Student: A tryptophan sits right beside the active-site cysteines of our target, mitochondrial thioredoxin-2 from Schizosaccharomyces. How does an 81-residue minibinder fit around it?

The target is: MRGFIANSLKPHMRSFALRRSFTSSRILRKVNAVESFGDYNTRISADKVTVVDFYADWCGPCKYLKPFLEKLSEQNQKASFIAVNADKFSDIAQKNGVYALPTMVLFRKGQELDRIVGADVKTLSSLLAKYQE

The starting binder is: QNSNGYVRVIYLEVDGKPHRFPVYSQEEPDESEREEVREAVKVFLERTGGSEEAVKKLKELAEKLPPKVKEFYEEALKEFQ

Folding the sequences together gives this model.
Amino acid sequence: MRGFIANSLKPHMRSFALRRSFTSSRILRKVNAVESFGDYNTRISADKVTVVDFYADWCGPCKYLKPFLEKLSEQNQKASFIAVNADKFSDIAQKNGVYALPTMVLFRKGQELDRIVGADVKTLSSLLAKYQE
Amino acid sequence: QNSNGYVRVIYLEVDGKPHRFPVYSQEEPDESEREEVREAVKVFLERTGGSEEAVKKLKELAEKLPPKVKEFYEEALKEFQ
């Protein structure tokens, strides 16, 4: 059977983590992968700084950036950090005019505050300080 | 330093959906860039099912790239097609 891939047959473990197992803990401060266009729109519309990391799995600089974003997300808990796979959500990446990877875009209340092209953690740290006042 | 590193992308539309691919303008792209192309082509073929239209369009795109980058695309197509 050519082209038959088990991925289409794997079980879905929705709500497996049972978020309540964290004893009513709120969402952990980390870089959250976007799951839908609606999820994306909700997150960028919040009344807080949201950092959006546009990436692809094949992108070397994107892989280099990831651990620094996780660290920054722990250090900047007033901000929300999300990641958009530009291959999976090509429409979101297109809407945002993403022509280089990684691209990080800062939003508040659905408005773009700033953007960074490339794995520039230093500039991101500076922009976070600027906009979280 | 390369902490500001990035990959420029171009897109290719198949069945109304854009797909992004790395492009390089330098004359001597390296092995890490070759691997980026290899994996990007793999993802594209997986997401399009390797349809005749998808493969044709990717070959047409590769013809517009610098010769060394085009080689990376042709190698990846041969491997995953």

Tutor: That tryptophan, Trp58, meets the binder's first helix and second strand. The binder's opening loop and first strand run along target Tyr99, Leu101 and Ala119. All structures and changes in binding here are computed, with no measurement to confirm them.

Student: The first round is Val9Lys. Binder Val9 rests against target Tyr99 and Leu101, sharing a backbone hydrogen bond with Tyr99. Is binding preserved, improved or reduced?

Tutor: Greatly reduced, the prediction says, so we keep the starting design. No reliable bound arrangement emerges, probably because lysine brings a charge into a hydrophobic contact.

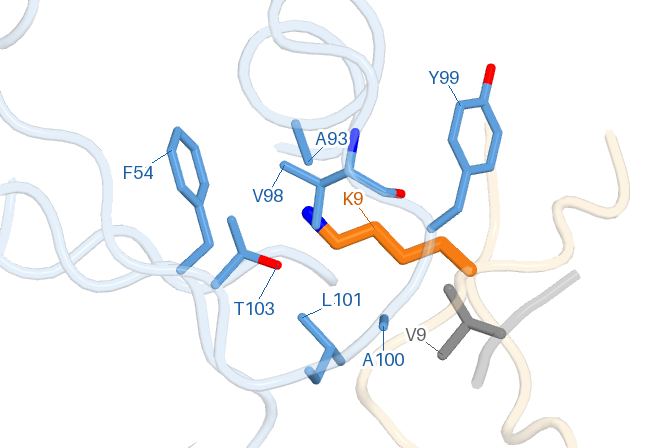
Val9Lys is overlaid on the earlier pose near target Tyr99 and Leu101, with the old side chain gray, the new one orange and target residues blue. Throughout, dashed lines are the polar contacts of just the one model drawn; the description keeps to bonds found in a majority of the models.

Student: How does binding shift with Gly5Asn and Ala40Val? Gly5 bonds backbone to backbone with target Ala119, and Ala40 touches Trp58.

Tutor: It is predicted to shift downward, so neither stays. Both contacts persist, while binder Val9 gains target Trp58 and binder Arg47 loses target Asp87. Valine's bulk may nudge the helix, but either replacement could be responsible.

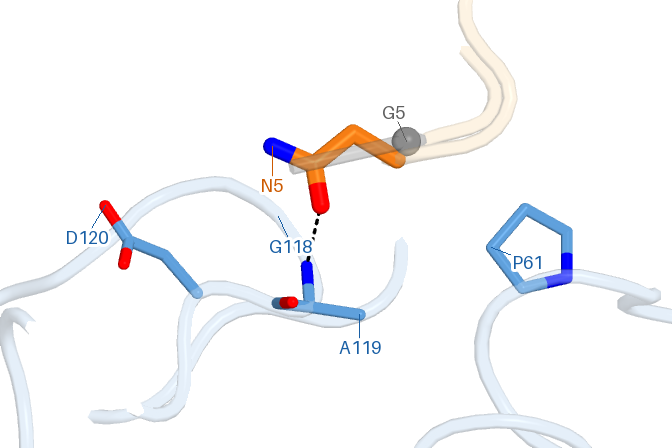
Gly5Asn is shown with target Pro61, Gly118 and Ala119.

Student: What's the verdict on Arg8Pro, Glu39Asp and Phe80Leu? Arg8 grazes target Tyr99 and Ala100, Glu39 lies against Trp58, and Phe80 has no lasting target contact.

Tutor: Favorable: stronger predicted binding, making this the best design so far. The contacts are essentially unchanged and don't explain the gain.

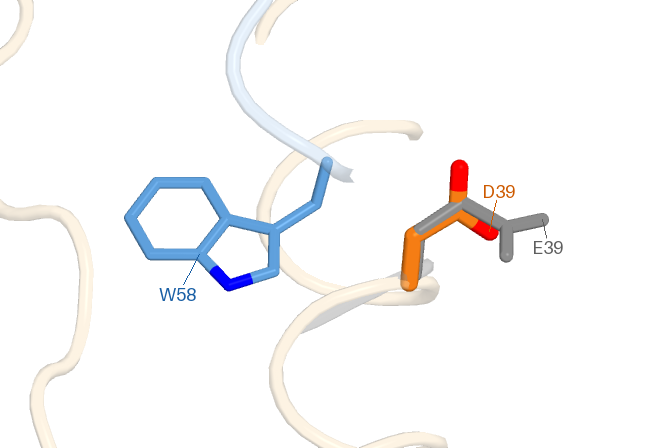
Glu39Asp is shown beside target Trp58.

Student: Binder Glu36 touches target Trp58 and hydrogen-bonds to the backbone of Gly60. Is binding preserved, improved or reduced following Glu36Ser?

Tutor: Reduced in the model, so glutamate stays. Serine bonds to the backbone of Trp58 instead, and binder Tyr6 loses target Val117. Serine is probably too short to reach Gly60.

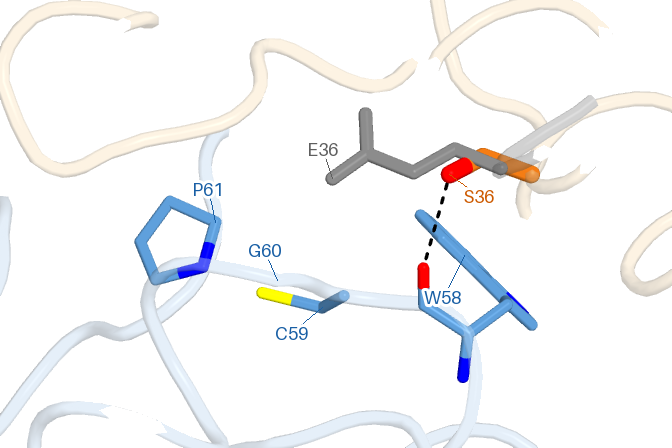
Glu36Ser is shown with target Trp58 and Gly60.

Student: In the best design so far, Asn4 has a backbone hydrogen bond with target Ala119. Does Asn4Ser shift binding?

Tutor: No real shift is predicted, and Asn4 stays. Serine makes no stable contact, which suggests that this bond is dispensable.

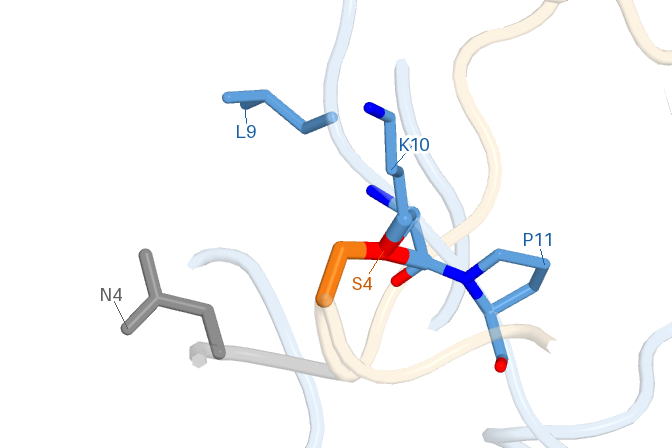
Asn4Ser is shown near target Leu9, Lys10 and Pro11, with the old binder overlaid on the new pose.

Student: What's the verdict on Gly5Asp, Arg20His and Glu36Phe? Gly5 bonds to target Ala119 and Arg20 to the backbones of Ala86 and Ser90, while Glu36 engages Trp58 and Gly60.

Tutor: Unfavorable: weaker predicted binding, so all are dropped. Asp5 adds target Pro61, and His20 adds Trp58 and a hydrogen bond to Asp87. However, Phe36 cannot bond to Gly60, and binder Pro18 loses target Ser90. Such losses may outweigh the gains.

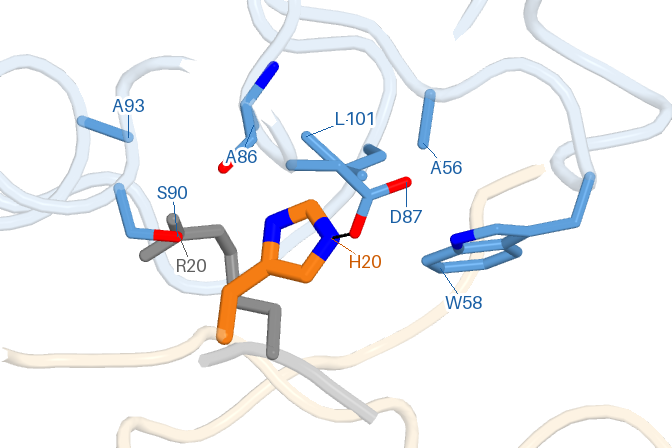
Arg20His is shown with target Trp58, Ala86, Asp87 and Ser90.

Student: Next come Tyr11Leu, Lys17Phe and Glu36Lys. Tyr11 touches target Gln94, Val98 and Tyr99, Lys17 brushes Ser90 and Asp91, and Glu36 holds Trp58 and Gly60. Is binding preserved, improved or reduced?

Tutor: Sharply reduced, by prediction, and none is kept. Leu11 retains only Tyr99, Phe17 skims Ser90, and Lys36 loses the Gly60 bond. Loosening positions 11 and 36 together is a plausible cause.

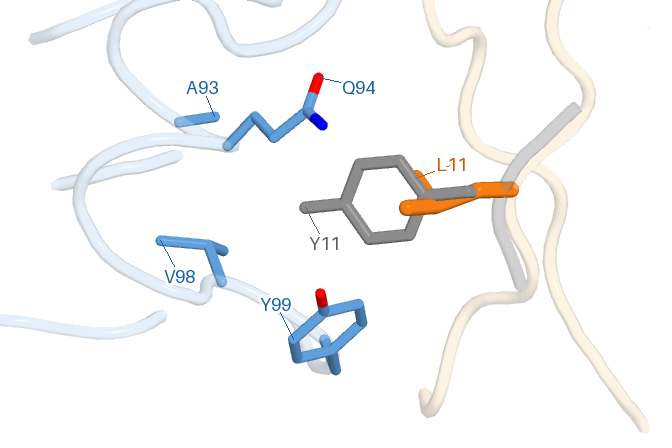
Tyr11Leu is shown with target Gln94, Val98 and Tyr99.

Student: How does binding shift with Arg20Pro? The arginine lies against target Ala86 and Ser90 and bonds to both backbones.

Tutor: It shifts far upward in the prediction, and this becomes the best design so far. Pro20 sits against target Ala86 and Asp87, while binder Val7 gains Trp58 and binder Tyr11 gains Ala93. A compact, rigid ring may let the surfaces fit more closely, more than repaying the lost hydrogen bonds.

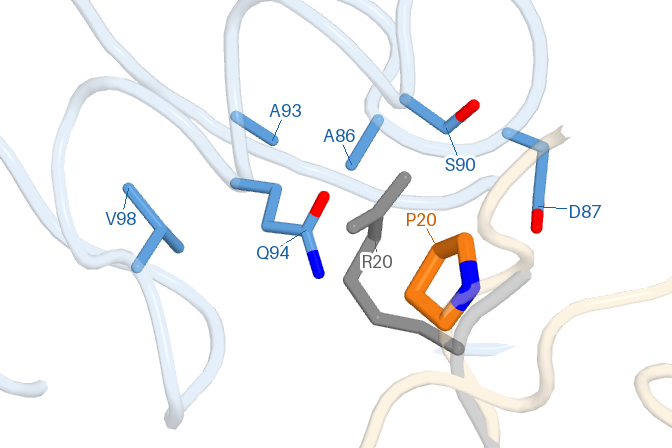
Arg20Pro is shown with target Ala86, Asp87 and Ser90.

Student: What's the verdict on Asn2Gln, Tyr11Met and Arg47His? Asn2 grazes target Pro61, Tyr11 spans Ala93, Gln94, Val98 and Tyr99, and Arg47 touches Asp87 and Lys88.

Tutor: Indifferent: no real change is computed, so they aren't adopted. Gln2 has no lasting contact, Met11 keeps Ala93 and Gln94, and His47 keeps Asp87. The tyrosine's hydrogen bonds to the target backbone appear not to be essential.

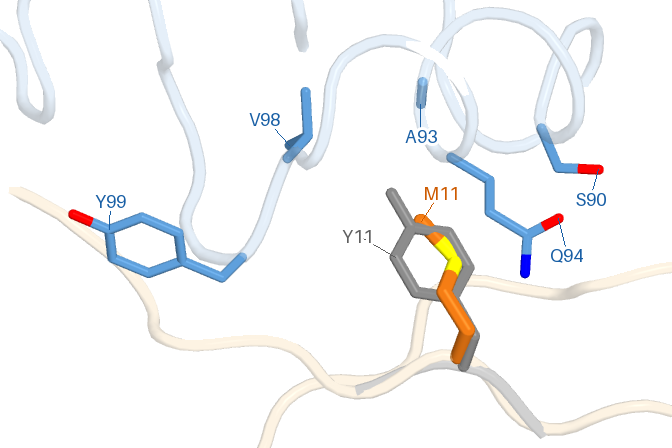
Tyr11Met is shown with target Ala93, Gln94 and Tyr99.

Student: Is binding preserved, improved or reduced following Gly5Lys and Tyr6Gly? Gly5 has its bond to target Ala119, and Tyr6 leans on Ala100.

Tutor: Preserved in the model, and the design stays as it is. Both new residues only skim the target, and binder Val9 takes over from Val7 against Trp58. This part of the loop seems to contribute little.

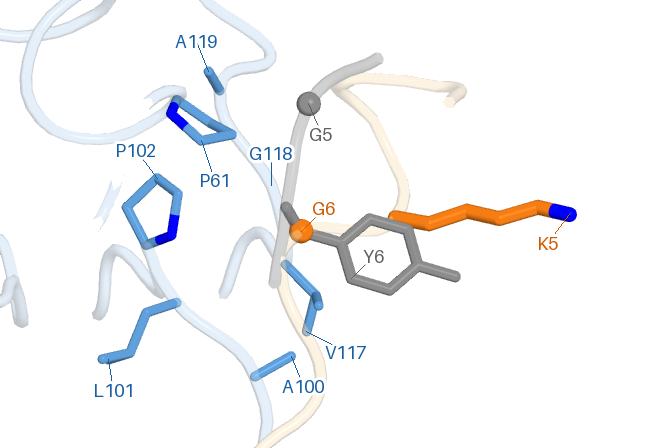
Gly5Lys and Tyr6Gly are shown with target Ala100, Gly118 and Ala119.

Student: How does binding shift with Asn2Val, Tyr11Val and Pro22Trp? Asn2 brushes target Pro61, Tyr11 covers the patch around Gln94 and Val98, and Pro22 rests on Trp58.

Tutor: Steeply downward, as predicted, so none carries forward. There is no dependable complex to inspect. A tryptophan might collide with Trp58, or valine might be too short for its patch, but the effects can't be separated.

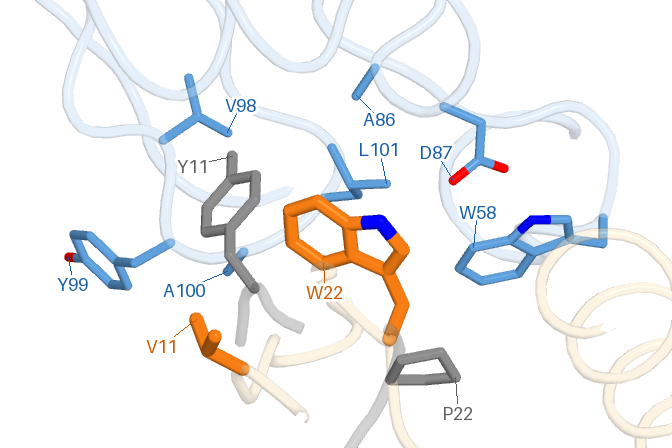
Tyr11Val and Pro22Trp are shown with target Trp58, Val98 and Tyr99.

Student: What's the verdict on Val9Ile and Phe21Leu? Val9 sits against target Tyr99 and Leu101, while Phe21 has no regular partner on the target.

Tutor: Favorable: binding is expected to strengthen, and both join the best design so far. Ile9 keeps valine's partners and backbone bond, Leu21 stays off the interface, and binder Val7 loses Trp58. Isoleucine may fill the hydrophobic space better, though Leu21 could be helping through the binder's fold.

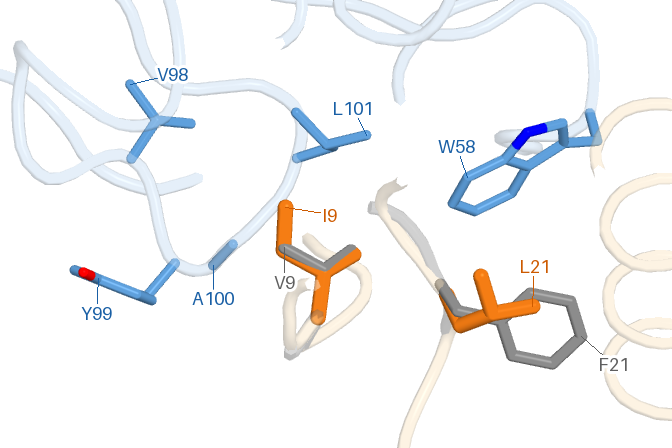
Val9Ile and Phe21Leu are shown with target Trp58, Tyr99 and Leu101.

Student: Pro20 touches target Ala86 and Asp87, and Glu36 bonds to Gly60. Is binding preserved, improved or reduced following Pro20Lys and Glu36Asp?

Tutor: Predicted binding is greatly reduced, so both are discarded. Lys20 forms a salt bridge with Asp87 and reaches Trp58 and Leu101, but Asp36 loses the Gly60 bond. Giving up proline's rigidity, glutamate's reach or both probably costs more than the salt bridge returns.

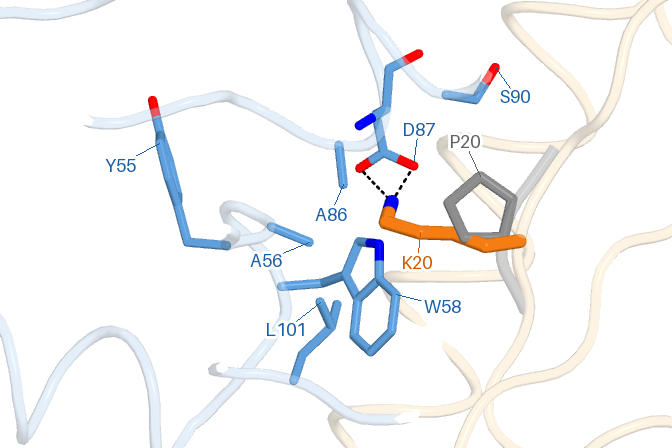
Pro20Lys is shown with target Trp58, Ala86, Asp87 and Leu101.

Student: Gly5 meets the target through its backbone bond to Ala119. How does binding shift, if at all, with Gly5Leu?

Tutor: It doesn't shift appreciably in the model, so glycine stays. Leucine keeps the bond and adds target Pro61 and Tyr64, contacts that may be too peripheral to matter.

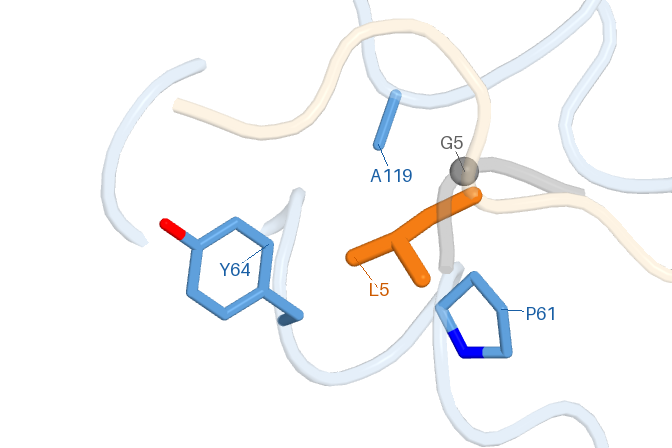
Gly5Leu is shown with target Pro61, Tyr64 and Ala119.

Student: Asp39 lies against target Trp58. What's the verdict on Asp39Glu, which restores the starting residue?

Tutor: Indifferent: no real predicted change, and aspartate stays. Glutamate also touches Trp58, and binder Tyr6 regains target Val117. This hints that the third round's gain comes from Arg8Pro or Phe80Leu, although the surrounding design now differs.

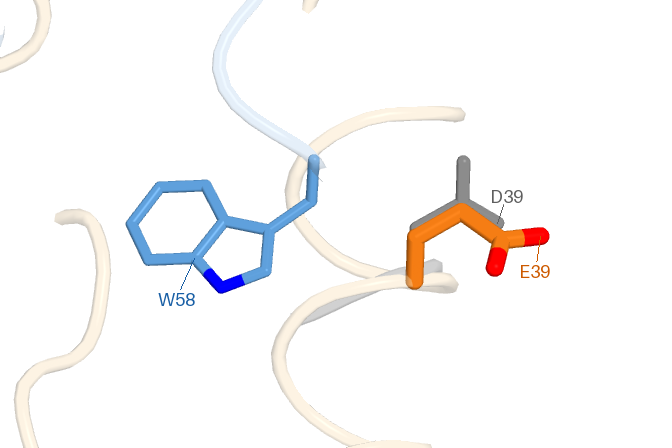
Asp39Glu is shown beside target Trp58.

Student: Asn4 now has no stable target contact. Is binding preserved, improved or reduced following Asn4Asp?

Tutor: Preserved, according to the prediction, and Asn4 remains. Aspartate finds no partner either, so its charge presumably faces water.

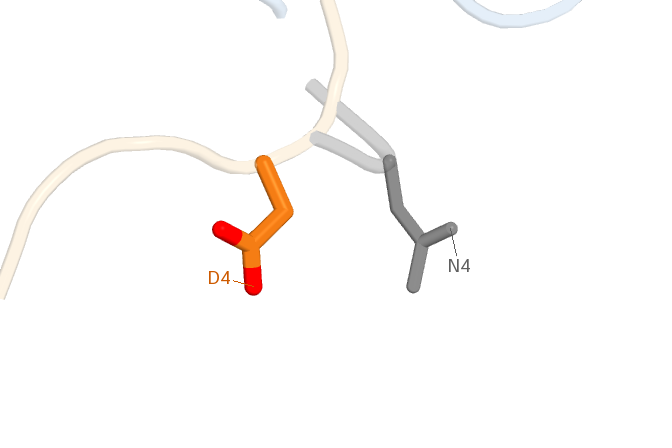
Asn4Asp is shown with no target residue close enough to draw.

Student: How does binding shift with Pro18Asn, Glu36Gln and Arg47Ala? Pro18 touches target Ser90, Asp91 and Gln94, Glu36 bonds to Gly60, and Arg47 meets Asp87 and Lys88.

Tutor: Computed binding holds about level, so the design is unchanged. Asn18 keeps a backbone bond to Ser90 and adds a hydrogen bond to Gln94, while Ala47 loses contact and binder Tyr11 loosens. Gln36 still bonds to Gly60, suggesting that length and hydrogen bonding matter more there than charge.

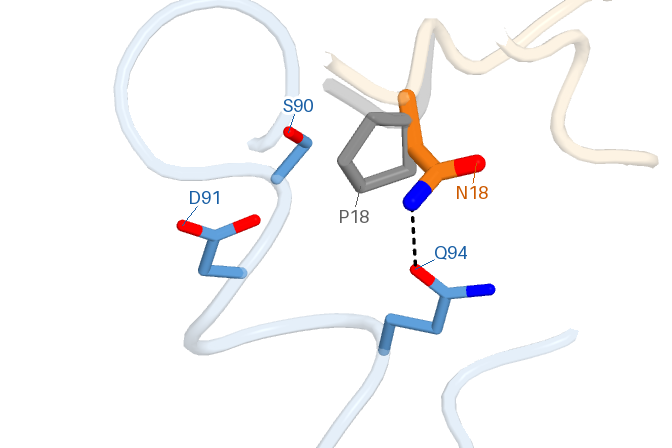
Pro18Asn is shown with target Ser90, Asp91 and Gln94.

Student: What's the verdict on Asn4Gly, Asp39Glu and Ala40Glu? Asn4 has no steady partner, and the other two rest on target Trp58.

Tutor: Unfavorable: much weaker predicted binding, so none is kept. Gly4 bonds to target Ala119 and Glu39 forms a salt bridge with Lys63, but Glu40, still on Trp58, comes close to Asp87. Repulsion between those acids is the likeliest cause, since Asp39Glu alone is neutral and position 4 tolerates other replacements.

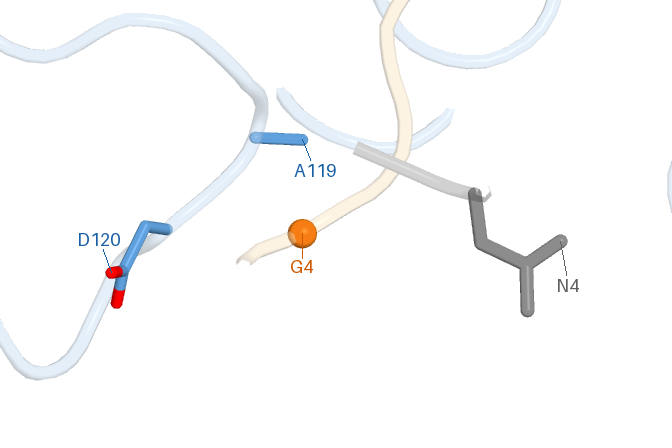
Asn4Gly is shown near target Ala119 and Asp120, with the old binder overlaid on the new pose.

Student: Which design is best overall?

Tutor: The one carrying Arg8Pro, Val9Ile, Arg20Pro, Phe21Leu, Glu39Asp and Phe80Leu. It is predicted to bind far better than the start, with a confidently modelled interface.

Its sequence is: QNSNGYVPIIYLEVDGKPHPLPVYSQEEPDESEREEVRDAVKVFLERTGGSEEAVKKLKELAEKLPPKVKEFYEEALKELQ

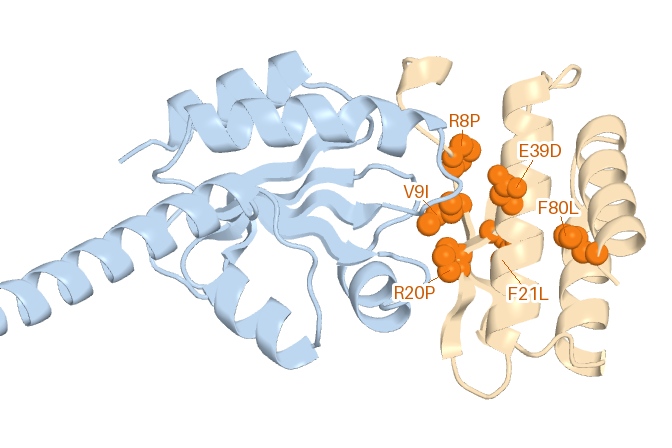
The final complex shows the target in pale blue and the binder in pale orange, with side chains that differ from the start as orange spheres.

Student: So what does this target want from a binder?

Tutor: The predictions favor backbone pairing of binder positions 7 and 9 with target Leu101 and Tyr99, with a branched hydrophobic side chain at 9. They favor proline at 20, against target Ala86 and Asp87, the only gain traced to a single replacement. At 36 they favor glutamate, or apparently glutamine, long enough to hydrogen-bond to target Gly60. Binder Pro22, Asp39, Ala40 and Val43 surround Trp58, and tyrosine or methionine at 11 reaches target Ala93 and Gln94. Binder positions 4 to 6 and 47 look more forgiving.

The predictions argue against lysine at 9 and serine at 36. Less certainly, because these replacements come in groups, they also disfavor other residues at 36 that lose the Gly60 bond, leucine or valine at 11, lysine at 20, bulk at 22, and a larger or acidic side chain at 40.